# Side-chain replacements in a nanobody against a Thalassovita gene transfer agent protein

The target was a gene transfer agent protein from Thalassovita.

Target sequence: MTYALTAALQEAIYAQLTSDANLAALVDGVFDALPAGVLPQRYVQIGPEQARARSDKTGAGARHVFEVHVVGRDAGFLPVKQAAARVSDLLVDAPLPMSRGHIVSLRFSQAKATRDRSDDSRRITLRFTAQLYDS

Starting nanobody, numbered sequentially along the chain: DVQLVESGGGLVQPGGSLRLSCAASESSRNFNGMAWYRQGPGEQRELVAVIWARGREAYADSVKGRFTISRDNAKNMVYLLMSNLRPEDTAVYYCNRNIRGPWGQGTQVTVSS

All structures, and all gains, losses and ties in binding, were computed rather than measured.

## I99F

The first mutant replaced Ile99 in the binder's CDR3, which only grazed target Pro35. Binding was evaluated for I99F, and the replacement was predicted to help. Phe99 lay against target Phe31 and Pro35, suggesting that its ring reached a nonpolar patch that isoleucine largely missed. This mutant became the running best.

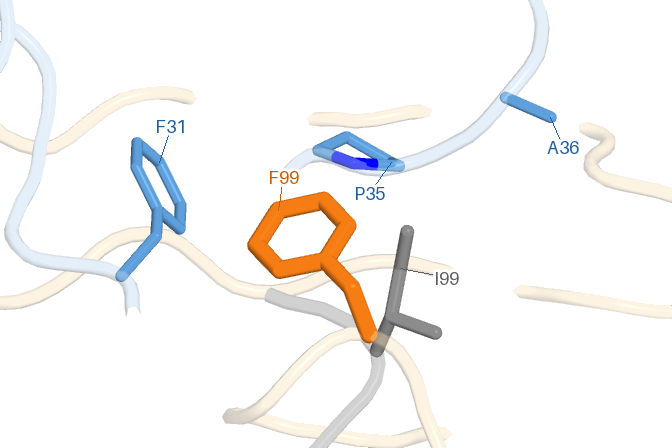
I99F beside target Phe31, Pro35 and Ala36, with the old side chain gray, the new one orange and target residues blue. Here and below, any dashes link polar atoms that lie close in one sampled model; the text goes by what most predictions agree on, which may be fewer bonds.

## W52F

Trp52 in CDR2 rested on target Asp28, Phe31, Val38 and Pro40. With W52F in place, the nanobody was expected to bind about as before. The smaller ring gave up target Phe31 but kept the other partners, which apparently sufficed. The running best retained Trp52.

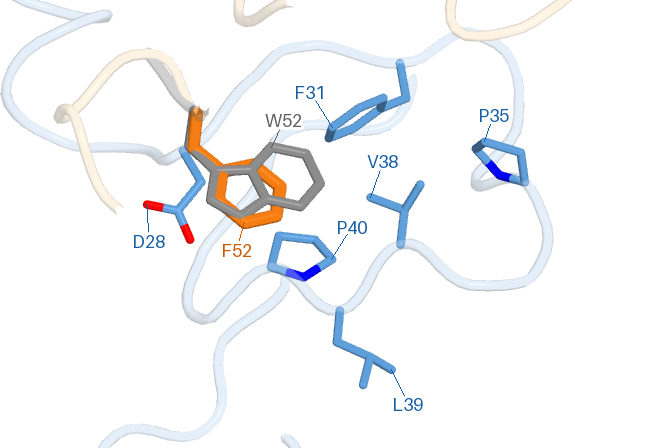
W52F among target Asp28, Phe31, Val38 and Pro40.

## A53V

Ala53 in CDR2 touched target Ala24 and Asp28, sharing a main-chain hydrogen bond with the latter. When A53V was tried, modelled binding dropped. Valine preserved those interactions, and binder Arg56 gained contact with target Gln41, so the contacts did not explain the loss.

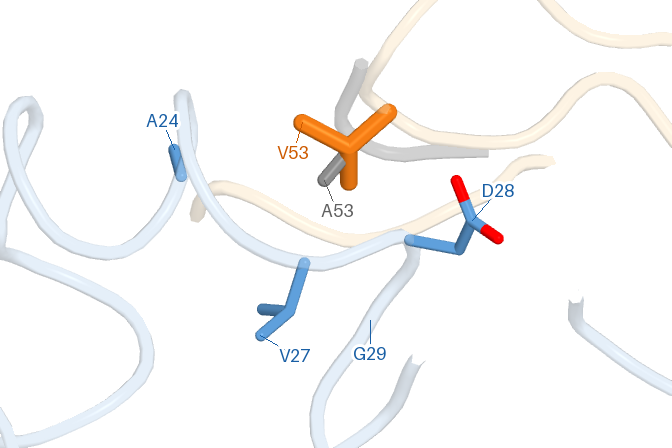
A53V near target Ala24, Val27, Asp28 and Gly29.

## F31L+W52L

Leucine replaced two aromatic binder residues. Phe31 in CDR1 had made a main-chain hydrogen bond with target Thr18 and covered Ser19, Asp20, Ala21 and Ala24, while Trp52 had covered target Asp28, Phe31, Val38 and Pro40. The mutant's predicted affinity decreased sharply, and no reliable complex was obtained. One or both sites probably needed the broad face of a ring.

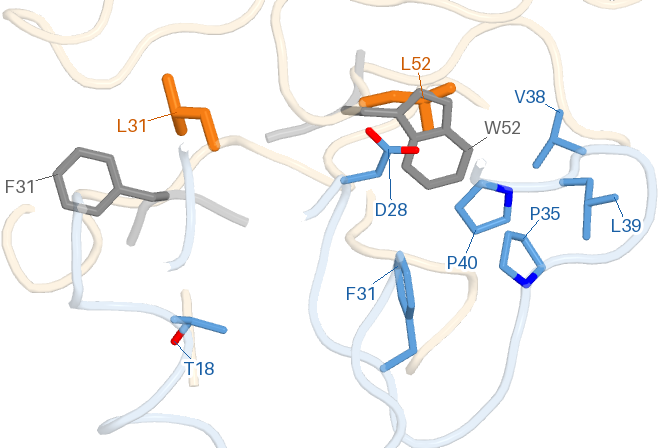
F31L+W52L laid onto the earlier pose, with target Thr18, Asp28, Phe31, Val38 and Pro40.

## R54K+R56Y

Both CDR2 arginines formed salt bridges with target Asp28, and Arg54 also ran along target Ala25, Leu26 and Val27, near the like charge of Arg42. The computed result for R54K+R56Y was a loss of binding. The nanobody docked differently, with Lys54 meeting target Tyr14 and pairing with Asp32, and Tyr56 lying on target Tyr14, Ala15 and Thr18. The arginines may have helped to hold the original orientation.

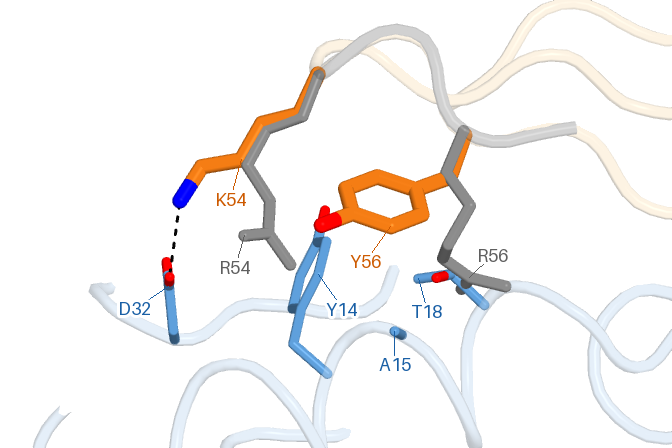
R54K+R56Y by target Tyr14, Ala15, Thr18 and Asp32, with the old binder laid onto the new pose.

## N32L+R100K

Asn32 in CDR1 hydrogen-bonded to target Tyr14 and the Val30 backbone and touched Thr18 and Gly29, while Arg100 in CDR3 paired with target Asp32. On evaluation, N32L+R100K hurt predicted binding. Lys100 kept the salt bridge, but Leu32 touched only target Thr18, and CDR2 lost some packing. Leucine's lack of side-chain hydrogen bonds was a plausible cause, although the replacements were not separated.

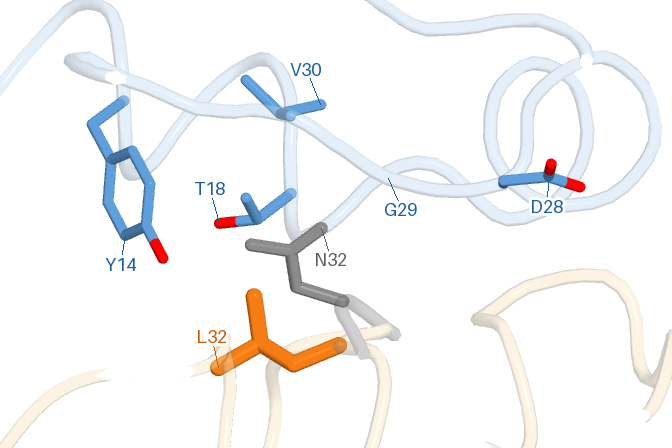
N32L among target Tyr14, Thr18, Gly29 and Val30.

## N32D

This replacement put a carboxylate where the amide of binder Asn32 linked target Tyr14 and Val30. Once it carried N32D, the nanobody was expected to bind far more loosely, and it could not be placed with confidence. Aspartate matches asparagine in size, so the likely costs were a lost hydrogen-bond donor and a negative charge near target Asp28.

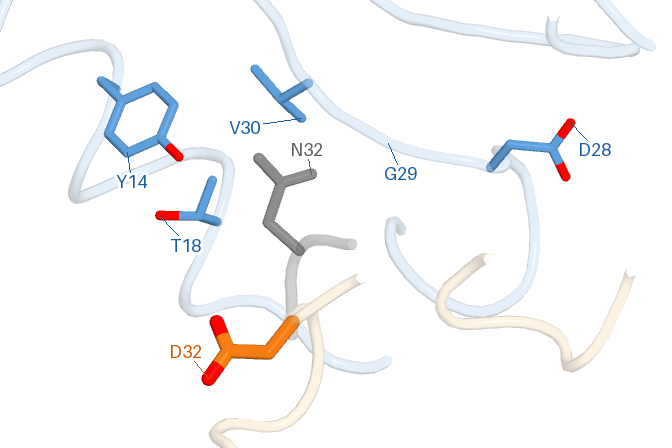
N32D with target Tyr14, Thr18, Asp28 and Val30.

## R54Y

Binder Arg54 stretched over target Ala25 to Val27 and paired with Asp28. Tyrosine was tried there, and modelled binding fell steeply, leaving the docking uncertain. A rigid, neutral ring presumably could not substitute for a flexible chain ending in a positive charge.

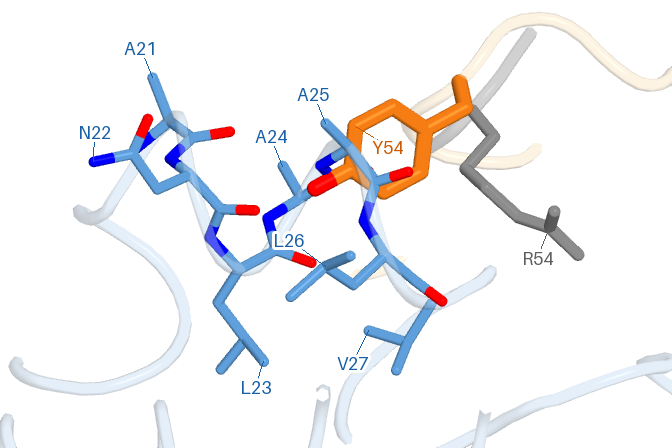
R54Y laid onto the earlier pose, alongside target Ala21 through Val27.

## G33T+F99M

Gly33 in CDR1 made only glancing contact with target Asp28, and binder Phe99 sat on target Phe31 and Pro35. The computed affinity of G33T+F99M decreased. Met99 kept both partners and Thr33 hydrogen-bonded to the target Asp28 backbone, but binder Asn32 lost its bond to target Tyr14 and its packing with Thr18 and Gly29. A side chain at position 33 may have displaced its neighbour, though neither replacement was tested alone.

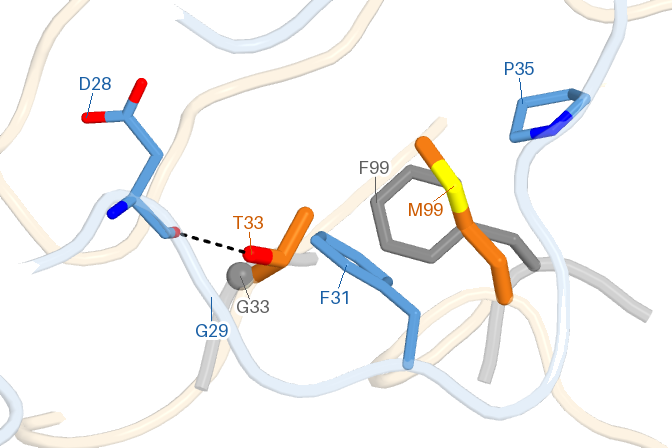
G33T+F99M with target Asp28, Gly29, Phe31 and Pro35.

## N32Y+R100L

This mutant replaced binder Asn32, bonded to target Tyr14 and Val30, and binder Arg100, paired with target Asp32. The prediction for N32Y+R100L was a large loss of binding, with no dependable bound arrangement. Crowding by tyrosine, removal of the positive charge, or both could have been responsible.

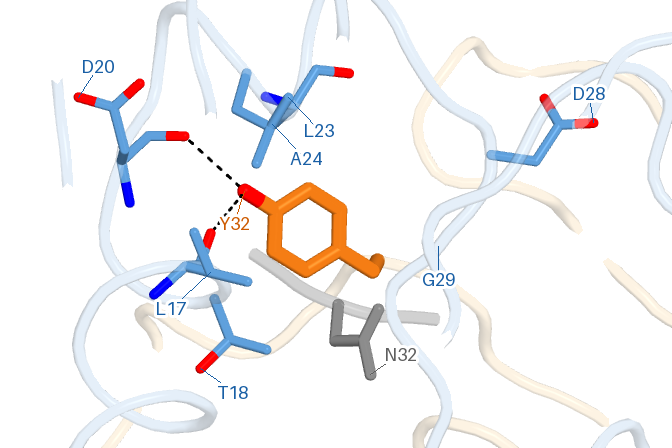
N32Y near target Leu17, Thr18, Leu23 and Asp28.

## N32K

Lysine was next placed at binder position 32, where asparagine fitted among target Tyr14, Thr18, Gly29 and Val30. Evaluation of N32K indicated severe harm to predicted binding, and no convincing complex emerged. Since either charge fared badly, the site appeared to prefer a compact, neutral, polar group.

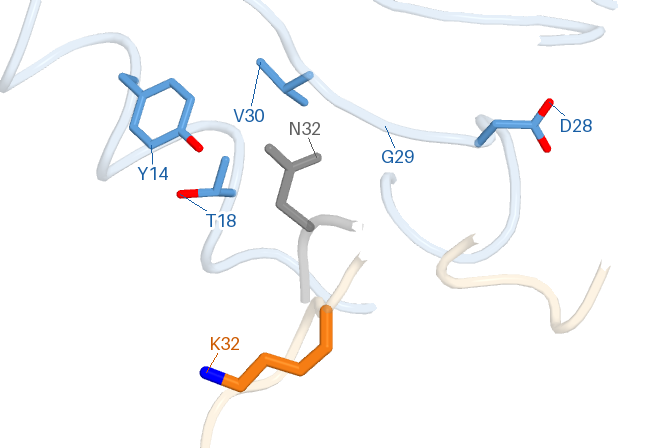
N32K among target Tyr14, Thr18, Asp28 and Val30.

## F31Y+F99M

Binder Phe31 lay along target Thr18 to Ala21 and Ala24, while binder Phe99 met target Phe31 and Pro35. With F31Y+F99M in place, the nanobody was predicted to bind more tightly, and the mutant became the running best. Tyr31 reproduced the earlier contacts, including the main-chain hydrogen bond, whereas Met99 had no consistent partner. Tyrosine's hydroxyl might suit the polar surroundings of target Ser19 and Asp20, but the contacts did not account for the gain, and neither replacement could be credited alone.

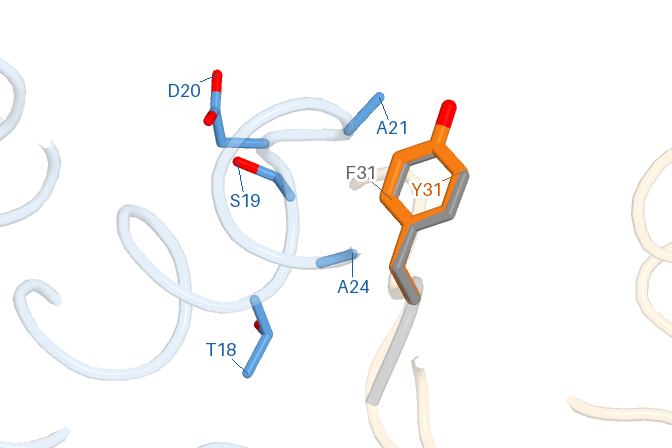
F31Y beside target Thr18, Ser19, Asp20, Ala21 and Ala24.

## W52F+A58Q

In the running best, Trp52 touched target Asp28, Phe31, Pro35, Val38 and Pro40, and Ala58, also in CDR2, touched target Val38. When W52F+A58Q was tried, modelled binding rose, and both replacements were carried forward. Gln58 hydrogen-bonded to the backbone of target Gly37 and Leu39 and leaned against Leu39. Phe52 retained target Asp28, Val38 and Pro40, while binder Leu47 and Met99 picked up target Gly37 and Pro35, respectively. Because W52F alone had been neutral earlier, glutamine's reach to the loop backbone was the likelier source of the gain.

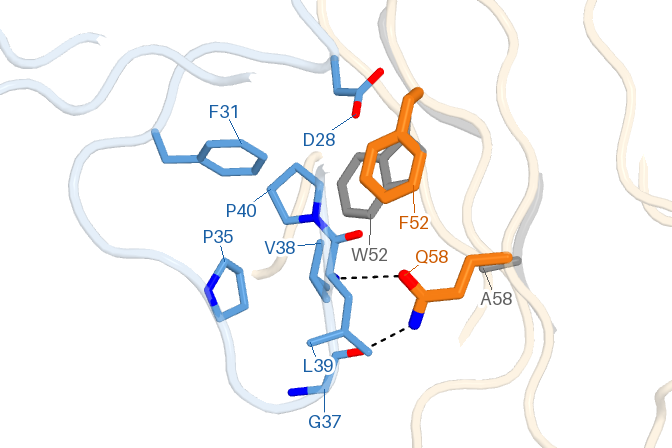
W52F+A58Q with target Asp28, Phe31 and Gly37 through Pro40.

## Q58A

This reversion removed the binder amide that engaged target Gly37 and Leu39. The mutant's predicted affinity decreased. Ala58 made no lasting contact with the target, which supported a contribution from glutamine's hydrogen bonds. Gln58 stayed in the running best.

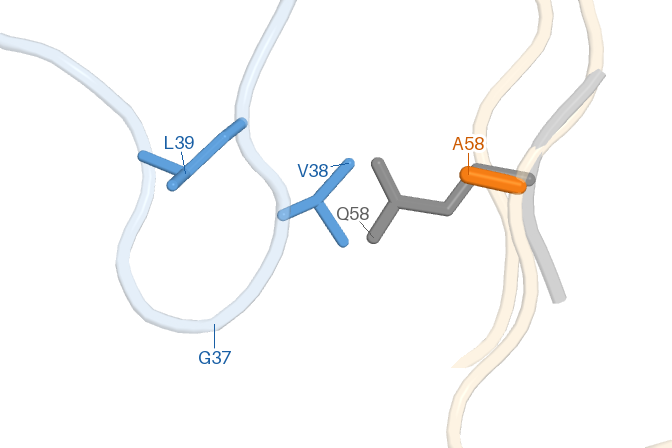
Q58A next to target Gly37, Val38 and Leu39.

## A53V+M99F

Binder Ala53 sat against target Ala24 and Asp28, and binder Met99 against target Pro35. The computed verdict on A53V+M99F was weaker binding. Val53 kept alanine's contacts and Phe99 spread over target Phe31, Pro35 and Val38. Among other shifts in both directions, binder Arg100 lost a salt bridge to target Glu11, and binder Asn98 left target Phe31. The earlier A53V result made valine the more likely cause, perhaps through its branched bulk.

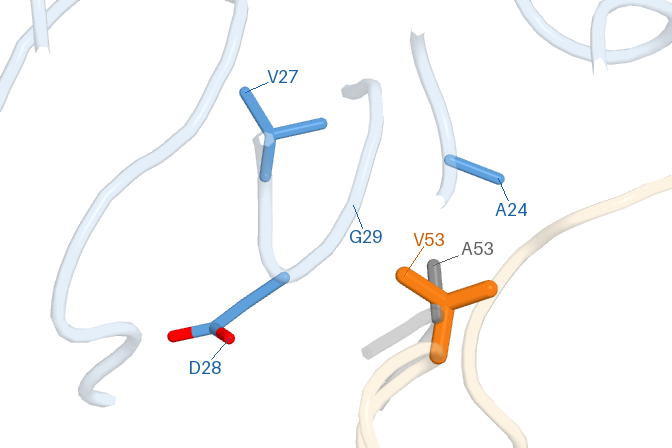
A53V with target Ala24, Val27, Asp28 and Gly29.

## R56T+N98Y

Binder Arg56 paired with target Asp28, and Asn98 in CDR3 nestled against target Phe31 and Pro35. Binding was evaluated for R56T+N98Y, which was predicted to hurt it greatly. The complex could not be modelled reliably. Tyrosine may have been too large for position 98, although the lost charge could also have mattered.

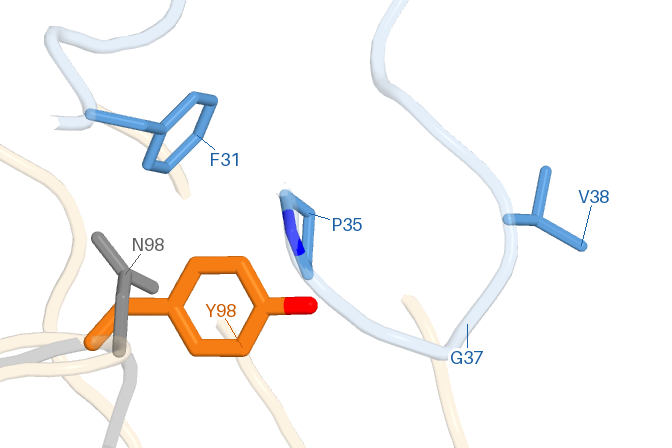
N98Y near target Phe31, Pro35, Gly37 and Val38.

## R56S

Here only binder Arg56, a salt-bridge partner of target Asp28, was replaced. With R56S, the nanobody was expected to bind much as before. Serine scarcely reached Asp28, so this salt bridge appeared dispensable, which pointed toward Tyr98 as the problem in the preceding mutant. The running best kept Arg56.

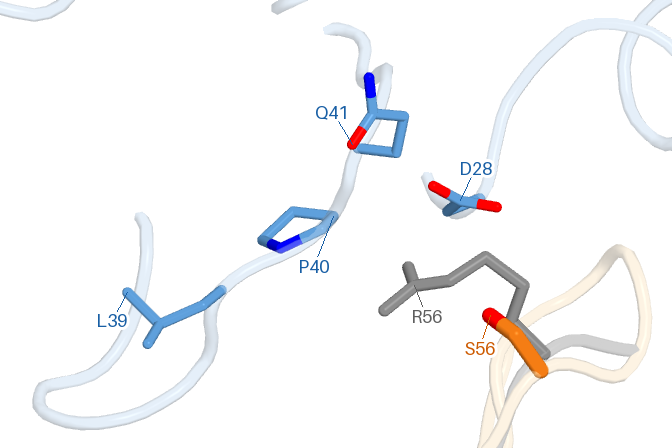
R56S by target Asp28, Leu39, Pro40 and Gln41.

## R29F+R56S

Arg29 in CDR1 brushed target Thr18 and Ser19, while binder Arg56 paired with target Asp28. When R29F+R56S was tried, modelled binding dropped. Phe29 found no stable partner, and Ser56 again only grazed Asp28. Binder Tyr31 lost its hydrogen bond to target Thr18, and binder Asn32 exchanged its bonds to target Tyr14 and Val30 for one to the Thr18 backbone. Target Tyr14 bonded instead to binder Arg97 and Asn98. As R56S alone was neutral, R29F probably unsettled CDR1.

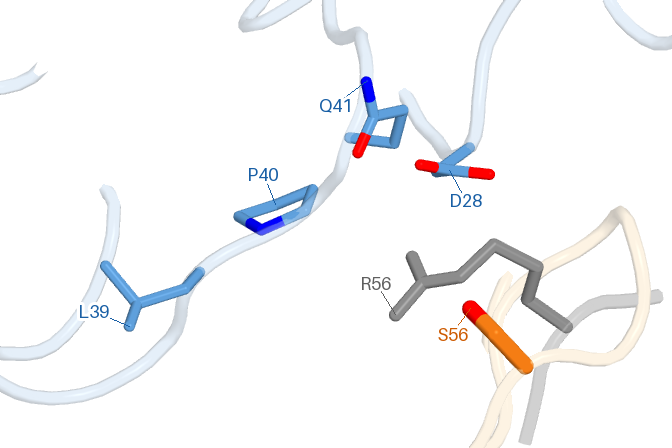
The R56S replacement of R29F+R56S, with target Asp28, Leu39, Pro40 and Gln41.

## F31Y+W52F+A58Q+I99M

The best design overall came from the W52F+A58Q mutant and differed from the start by F31Y+W52F+A58Q+I99M. It was predicted to bind far better than the starting nanobody, through a confidently modelled interface.

Final sequence: DVQLVESGGGLVQPGGSLRLSCAASESSRNYNGMAWYRQGPGEQRELVAVIFARGREQYADSVKGRFTISRDNAKNMVYLLMSNLRPEDTAVYYCNRNMRGPWGQGTQVTVSS

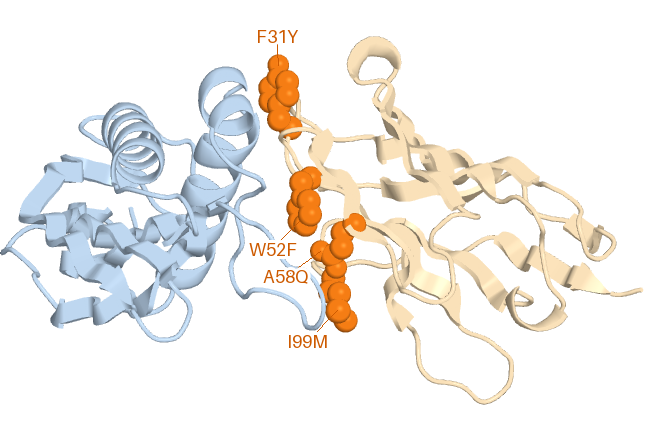
The final complex, with the target pale blue, the binder pale orange and the side chains that differ from the start as orange spheres.

The predictions favored a binder that combined aromatic packing with hydrogen bonds to the target's backbone. In CDR1, this meant a ring at position 31 and asparagine at 32, bonded to target Tyr14 and Val30. In CDR2, it meant tryptophan or phenylalanine at 52, a small alanine at 53, arginine at 54 facing target Asp28, and glutamine at 58 reaching target Gly37 and Leu39, while position 56 tolerated serine. In CDR3, the favored designs had phenylalanine or methionine at 99 near target Pro35, and kept Asn98 beside it and Arg100 opposite target Glu11 and Asp32.

The predictions argued against charge at binder position 32, valine at 53 and tyrosine at 54. On the less direct evidence of paired replacements, they also disfavored bulkier side chains at 32, 33 and 98, leucine at both 31 and 52, and phenylalanine at 29.